The target is a DUF5783 family protein from Halomicroarcula laminariae, and the sequence used may be one domain of it. Its binding site is mostly helical, with a short loop and strand alongside, and mixes aromatic and aliphatic side chains with amides and acids. The binder is an antibody Fv.

Target sequence: MTDFDPEQFEDKYANYFPQLQKAYQQAFEVMNDRYDSELVHAIDQQILNESEPFYDDDQGFYVELPESPVDRLTAIIVDDEKLSTVLEEYVGQIETELHDIFGVER

Starting design: VH: EVQLVESGGGLVQPGGSLRLSCAASGFTYKRDAAHWVRQAPGKGLEWVASILIKEGAAYYADSVKGRFTISADTSKNTAYLQMNSLRAEDTAVYYCARMPLGPSLSNYIKYWGQGTLVTVSS VL: DIQMTQSPSSLSASVGDRVTITCRASQSILDSLAWYQQKPGKAPKLLIYSADNLQSGVPSRFSGSRSGTDFTLTISSLQPEDFATYYCQQNFYLPLTFGEGTKVEIK

Predicted structure:
Amino acid sequence: MTDFDPEQFEDKYANYFPQLQKAYQQAFEVMNDRYDSELVHAIDQQILNESEPFYDDDQGFYVELPESPVDRLTAIIVDDEKLSTVLEEYVGQIETELHDIFGVER
Amino acid sequence: EVQLVESGGGLVQPGGSLRLSCAASGFTYKRDAAHWVRQAPGKGLEWVASILIKEGAAYYADSVKGRFTISADTSKNTAYLQMNSLRAEDTAVYYCARMPLGPSLSNYIKYWGQGTLVTVSS
Amino acid sequence: DIQMTQSPSSLSASVGDRVTITCRASQSILDSLAWYQQKPGKAPKLLIYSADNLQSGVPSRFSGSRSGTDFTLTISSLQPEDFATYYCQQNFYLPLTFGEGTKVEIK
């Protein structure tokens, strides 16, 4: 469990990069066990590669996706509604892992 | 298509200076990092320096701290390595590398330049 | 800094052989390890990312695995174009650190 300082999170890649990587890797493992591996890898490579984790005192940790995230997936053909559902679940898992790793309740 | 082109290598005397440039094209990531990795003749890869381009945070190998400075010019999509007080052991091919900055699994060095040779010799 | 201990430093093999190269991290890096192939006079090429994920366009004869801090690159049936030097590299902490390399030579 990492001591978390919200002020240090403003420079999160300098101060917390290993913890951020751990959160994404743990979320990937959960999603990869639950869904088709080819789909989960494509989401990581084409959508999450430009995602950004944030922290807010009221919301806790949240992940911002790039614009038009569903349209970014070109490596595999999947129904847009299914993709949106899986993506929402994946983002939620990353946010859960961030809260766990940094020891923040929400 | 992403392309990285290094320039600025050459022959220089010990104690001299060189500035390496790494111009990127076709790279559209919101955030990225630039790295310099060198390879002495017949030797393995050695990390030299990294910069988080938007944040400006820079990191250096112990062997080059105080002598080398990494920087970036976002308007030219170019990273630089200023090398001062050069020594014979700095002789190497210097590779520029770029990758998306972020914690996803696939954010590893995917794009390498062709390398530029720096020779430090009397 | 995280030290990456790579072995062997070199090996000789014939076309069709199974080749195994290992890296050990000096502390936990989870799955944050990449494997690169480098041919003489060329820039390194990414083969495997995140310990066991094959980079696009890389032949399926290449595979990676992890057991704790031990990582393995396997070439199931060596081809003539696979004679090269291979490097592991951790991406968990800065500075990025590389293994010393394994030169795979024709027997």

All structures and changes in binding described here are computed, not measured. Numbering runs sequentially along each chain. Binder residues carry the label VH or VL, and unlabelled residues belong to the target. Each trial is built on, and compared with, the best design so far.

The first trial pairs VH S104I, in CDR-H3, with VL Y49N, in the framework. The serine rests against L48, and the tyrosine hydrogen-bonds to Q45. The pair appears to be a large loss for predicted binding. The Fv adopts a different pose, with VH I104 against F28, H41, D44 and Q45, and VL N49 without a stable partner. Either substitution could be responsible.

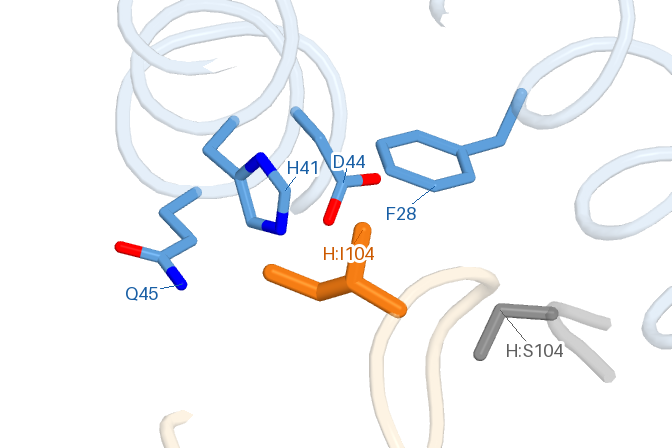
VH S104I near target F28, H41, D44 and Q45, with the old binder laid onto the new pose, the old side chain gray, the new one orange and target residues blue. Dashes in these pictures mark polar contacts in a single prediction; the text goes by what most predictions agree on, which may be fewer bonds.

VL L30F replaces a CDR-L1 leucine that lies against K22. This leaves predicted affinity about as it is. The ring also meets K22, suggesting that either nonpolar side chain suits the lysine's hydrocarbon stem. The starting design is kept.

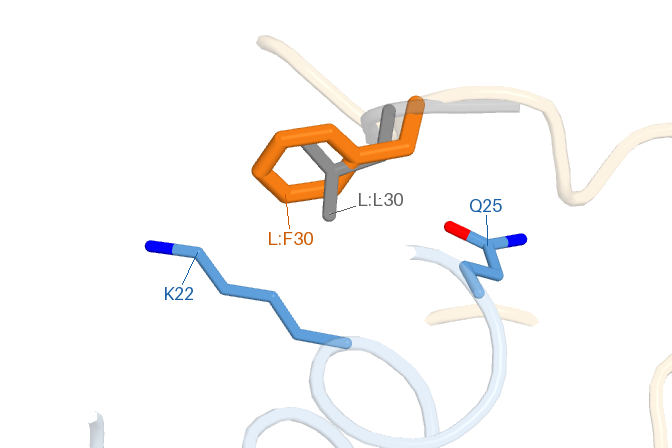
VL L30F with target K22 and Q25.

VH R31M and VL N53V come next. The CDR-H1 arginine contacts Y13 and forms a salt bridge with E52, while the CDR-L2 asparagine hydrogen-bonds to H41. In the model, this looks like a severe downgrade. The pose changes and neither new residue holds a contact, plausibly because nonpolar side chains cannot replace those polar interactions.

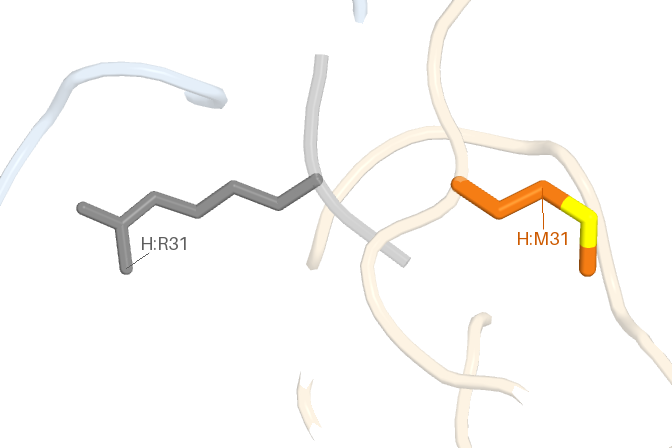
VH R31M, with the old binder laid onto the new pose and no target residue near enough to draw.

The following trial combines VH P103I with VL N53Y. The CDR-H3 proline nestles among L20, Q21, Y24 and P53, and the asparagine is the partner of H41. The predicted outcome is a large loss of binding. No reliable pose emerges, so contacts cannot explain the result, although both replacements demand more room.

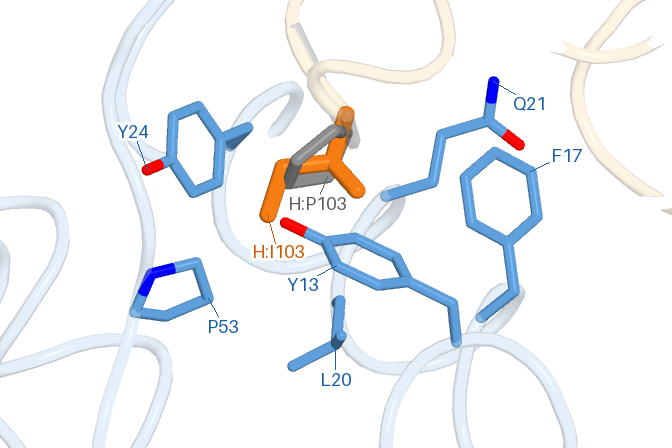
VH P103I with target Y13, F17, L20, Q21, Y24 and P53.

VH P103E alone places an acid at the same largely nonpolar patch around L20, Y24 and P53. It weakens the predicted interaction. The Fv settles differently, with the glutamate close to the like charge of D44. The patch probably prefers a compact, uncharged ring, and proline may also hold the loop in shape.

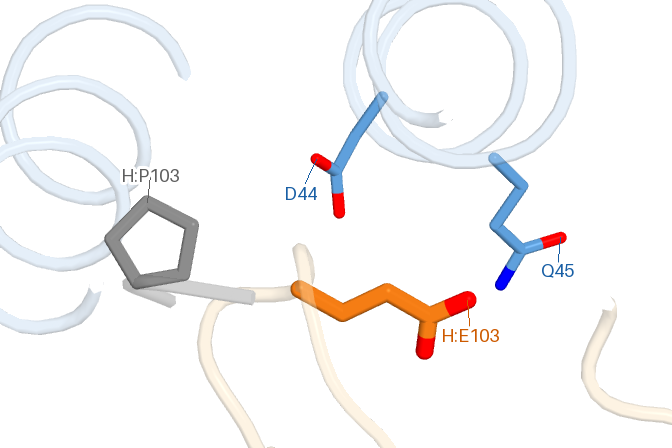
VH P103E near target D44 and Q45, with the old binder laid onto the new pose.

VH Y29I, VH R31Y and VL S32D alter residues that respectively touch E50, pair with E52 and hydrogen-bond to Q25. Together they amount to a heavy loss for modelled binding. The complex has no dependable pose. Removing a positive charge and adding a negative one may suit this acidic target poorly, but the individual effects are unknown.

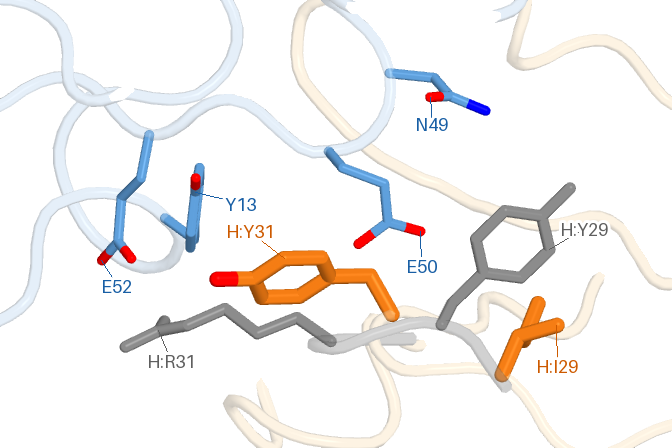
VH R31Y and VH Y29I with target Y13, N49, E50 and E52.

VL F92Y adds a hydroxyl to a CDR-L3 ring that sits against P18. Predicted affinity stays much the same. The tyrosine preserves that contact, so the ring is probably what matters, and the substitution is not adopted.

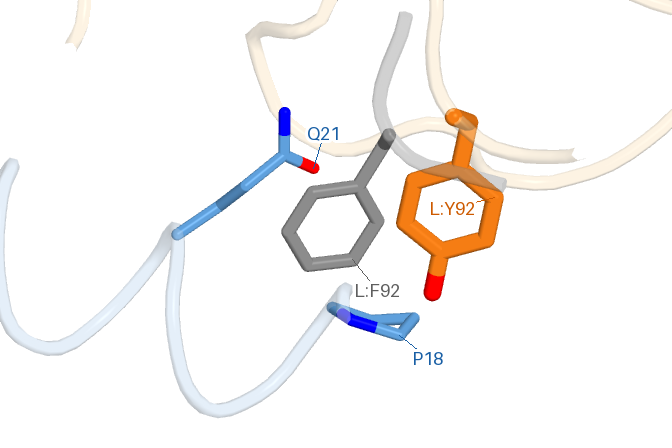
VL F92Y with target P18 and Q21.

VH L105N, VH Y108Q and VL F92W are then made together. The CDR-H3 leucine lies across Y24, Q25 and F28, with a backbone hydrogen bond to D44; the tyrosine has no consistent contact, and the phenylalanine meets P18. Computationally, the set is a marked downgrade. VH N105 retains F28 and the backbone bond but loses Y24 and Q25, VH Q108 grazes Q45, and VL W92 trades P18 for Q21 and Q25. Reduced nonpolar packing is one possible cause.

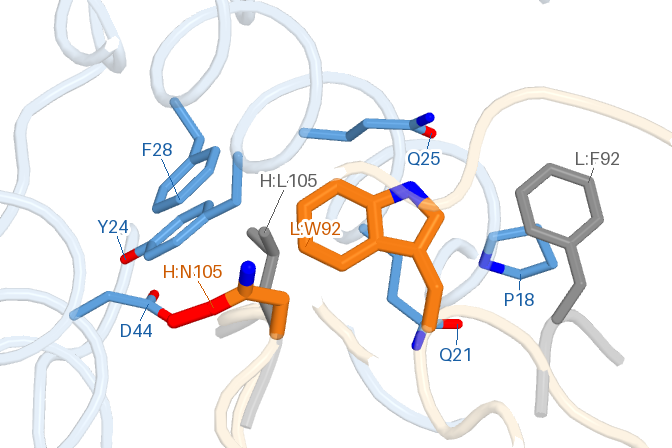
VH L105N and VL F92W with target P18, Q21, Y24, Q25, F28 and D44.

VH Y29L and VH L105I replace the tyrosine beside E50 and the leucine on Y24, Q25 and F28. The outcome is a large predicted loss of binding. The pose shifts, and both new residues lack lasting contacts. Isoleucine branches closer to the backbone than leucine, so shape may matter here, though the accompanying substitution prevents a firm conclusion.

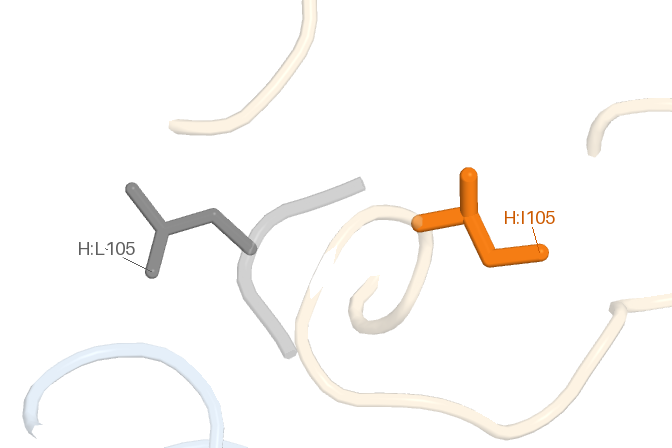
VH L105I, with the old binder laid onto the new pose and no target residue within drawing range.

VH K30N removes a CDR-H1 lysine that forms a salt bridge with E64 and a backbone bond to E50. It comes with VH S106H, at a CDR-H3 serine that hydrogen-bonds to D44 and touches Q45. The pair greatly weakens the modelled interaction. With no trustworthy pose, the lost charge and the added bulk remain only candidate explanations.

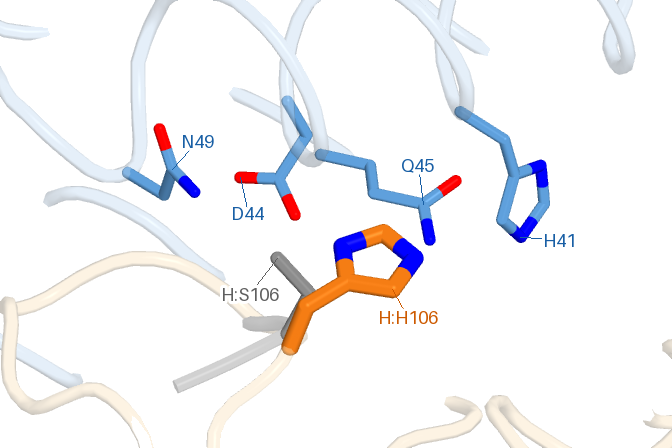
VH S106H with target H41, D44, Q45 and N49.

VL Y93L exchanges the other CDR-L3 ring that contacts P18. This is essentially neutral for predicted binding. Leucine reaches P18 too, implying that an aromatic group is unnecessary at this position. The starting design remains the best design so far.

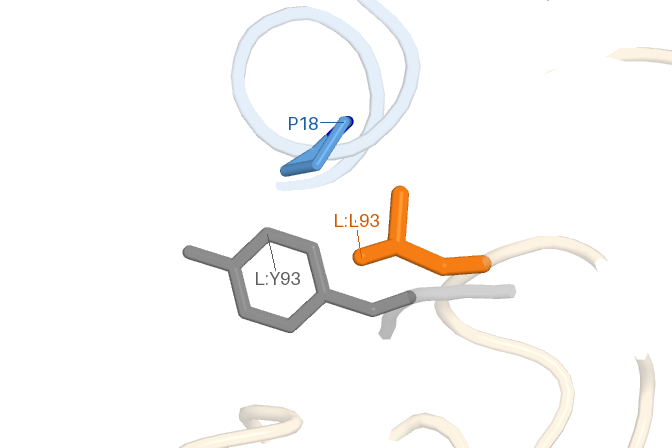
VL Y93L with target P18.

VH L52V shortens a CDR-H2 residue that only brushes Y13. It lowers predicted affinity. The valine contacts Y13 and F17, but in a different pose, and these contacts do not explain the decline.

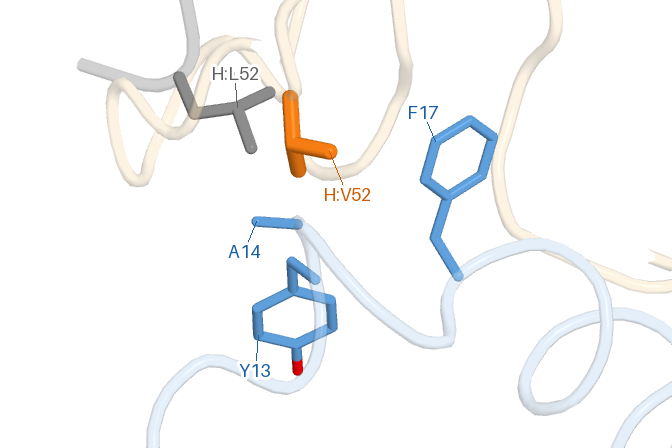
VH L52V with target Y13, A14 and F17.

VH P100N replaces a CDR-H3 proline that makes glancing contact with N49. In the model, it looks like an upgrade. The asparagine hydrogen-bonds to the backbone of N49, which a proline side chain cannot do, and this probably contributes. Elsewhere, VH P103 gains Y13 and VL D31 forms a backbone bond to Q25, while VH Y29 and VH K30 release E50. The substitution is carried forward.

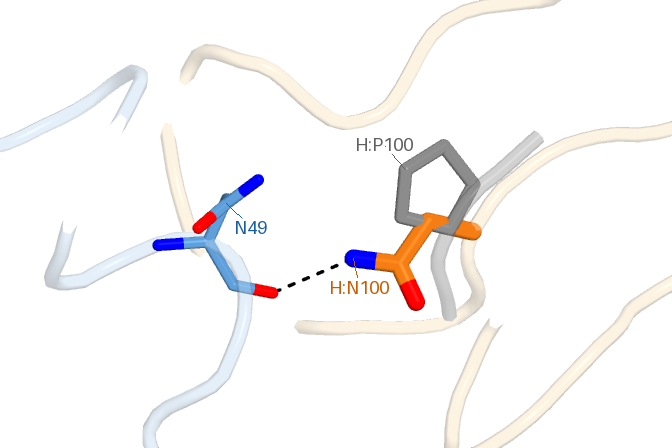
VH P100N with target N49.

On this background, VH S106D changes the serine that hydrogen-bonds to D44. The predicted outcome is a large loss of binding. The aspartate keeps no stable contact, and the bond from VL D31 to Q25 also disappears. Repulsion from D44 is a plausible cause in this particular setting, and the serine stays.

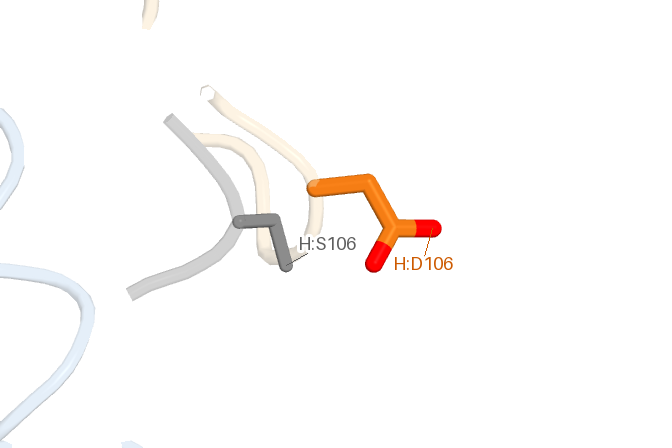
VH S106D, with the old binder laid onto the new pose and no target residue close enough to show.

VH A58T, VH N100R and VL D31G follow. The CDR-H2 alanine has no regular partner, the asparagine bonds to N49, and the CDR-L1 aspartate bonds through its backbone to Q25 while lying near the like-charged E29. The combination strengthens the predicted interaction. VH R100 lies against N49 and forms a salt bridge with E50, VL G31 keeps the backbone bond without the acidic side chain, and VH T58 stays out of contact. Better charge matching is a reasonable inference, although no substitution is isolated. All three enter the best design so far.

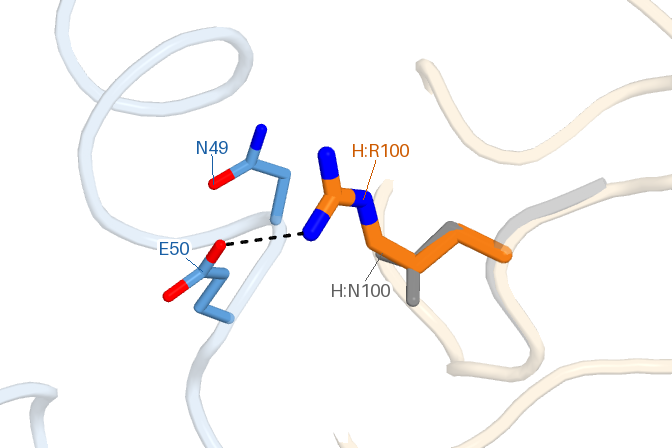
VH N100R with target N49 and E50.

VH L52N and VL Y49F change a leucine now resting on Y13 and A14 and the tyrosine bonded to Q45. The pair makes little difference to predicted binding. The asparagine only skims Y13, and the phenylalanine touches Q45 without a hydrogen bond. The lost interactions seem dispensable here, unless the effects cancel. Neither substitution is kept.

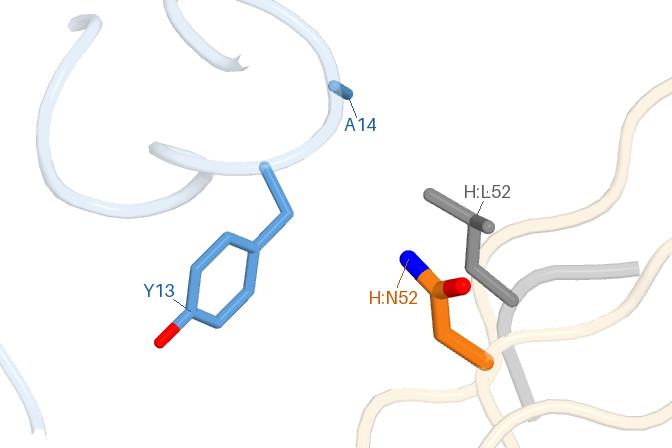
VH L52N with target Y13 and A14.

VH S104W and VH S106D replace two serines, the first now touching N49 and the second bonded to D44 and touching Q45. Together they improve predicted affinity. The tryptophan spreads over Y24, L48 and N49. The aspartate keeps the backbone bond to D44 and hydrogen-bonds to Q45, while VH N107 gains a bond to Q21. The large ring may seat the loop so that the previously unfavorable aspartate finds a partner, but the background has also changed since that trial. Both substitutions are retained.

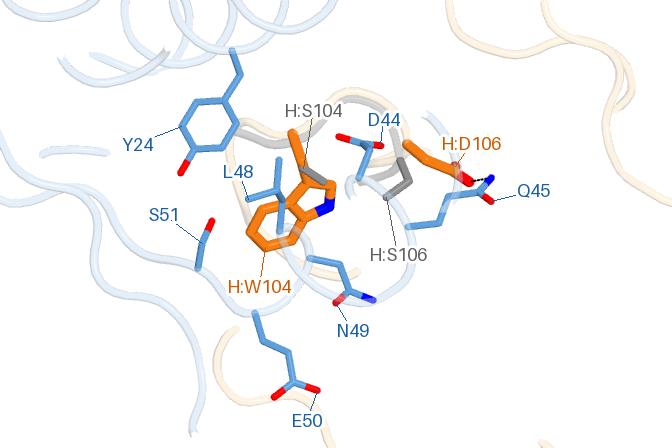
VH S104W and VH S106D with target Y24, D44, Q45, L48, N49, E50 and S51.

VH L52N is also tried with VH P103L and VH L105R. The original residues contact, respectively, Y13 and A14; the patch around L20 and Y24; and Q25, F28 and D44. The modelled result is a steep downgrade. VH L103 still occupies the patch, VH R105 bonds to H41 and forms a salt bridge with D44, and VH N52 grazes F17. However, the pose shifts, separating VH R31 from E52, VH L101 from Y13 and VH W104 from L48. The new salt bridge apparently cannot offset the wider disturbance.

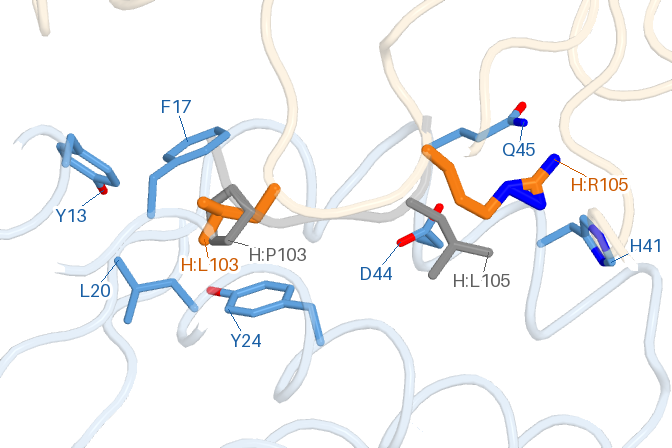
VH P103L and VH L105R with target Y13, F17, L20, Y24, H41, D44 and Q45.

The best design overall therefore carries VH A58T, VH P100R, VH S104W, VH S106D and VL D31G. It is predicted to bind far better than the starting design, and its interface is modelled with confidence.

Final design: VH: EVQLVESGGGLVQPGGSLRLSCAASGFTYKRDAAHWVRQAPGKGLEWVASILIKEGATYYADSVKGRFTISADTSKNTAYLQMNSLRAEDTAVYYCARMRLGPWLDNYIKYWGQGTLVTVSS VL: DIQMTQSPSSLSASVGDRVTITCRASQSILGSLAWYQQKPGKAPKLLIYSADNLQSGVPSRFSGSRSGTDFTLTISSLQPEDFATYYCQQNFYLPLTFGEGTKVEIK

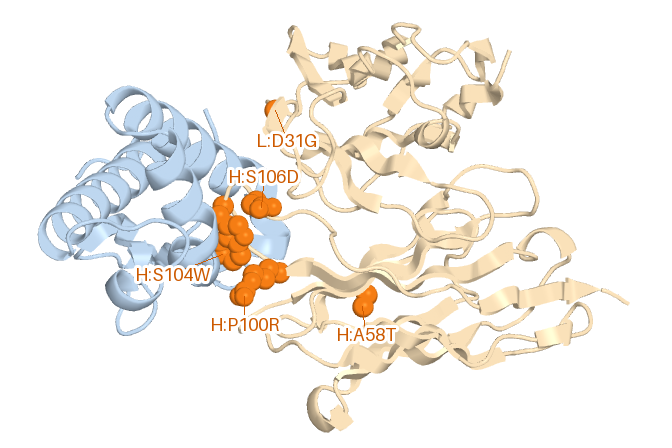
The whole final complex, with the target pale blue, the binder pale orange and side chains that differ from the start as orange spheres.

The predictions favor an interface centered on a CDR-H3 with closely fitted nonpolar side chains: proline at VH 103 against Y13, L20, Y24 and P53, tryptophan at VH 104 over Y24 and L48, and leucine at VH 105 against Q25 and F28. Around this core, they favor arginines at VH 31 and VH 100 facing E52 and E50, a backbone bond from VH 106 to D44, and hydrogen-bonding partners for Q25 and H41 at VL 32 and VL 53. Aspartate at VH 106 is favored only in the later design containing VH W104, where it bonds to Q45. The contacts with P18 and K22 are more forgiving, accepting the similar side chains tried singly at VL 30, VL 92 and VL 93.

The predictions argue against placing an acid near D44 or E29 without a compensating partner, and against replacing VH P103. Every design that alters VH R31, VH L105 or VL N53 also fares much worse in the models, although always alongside other substitutions. New contacts appear worthwhile chiefly when they leave the existing pose intact.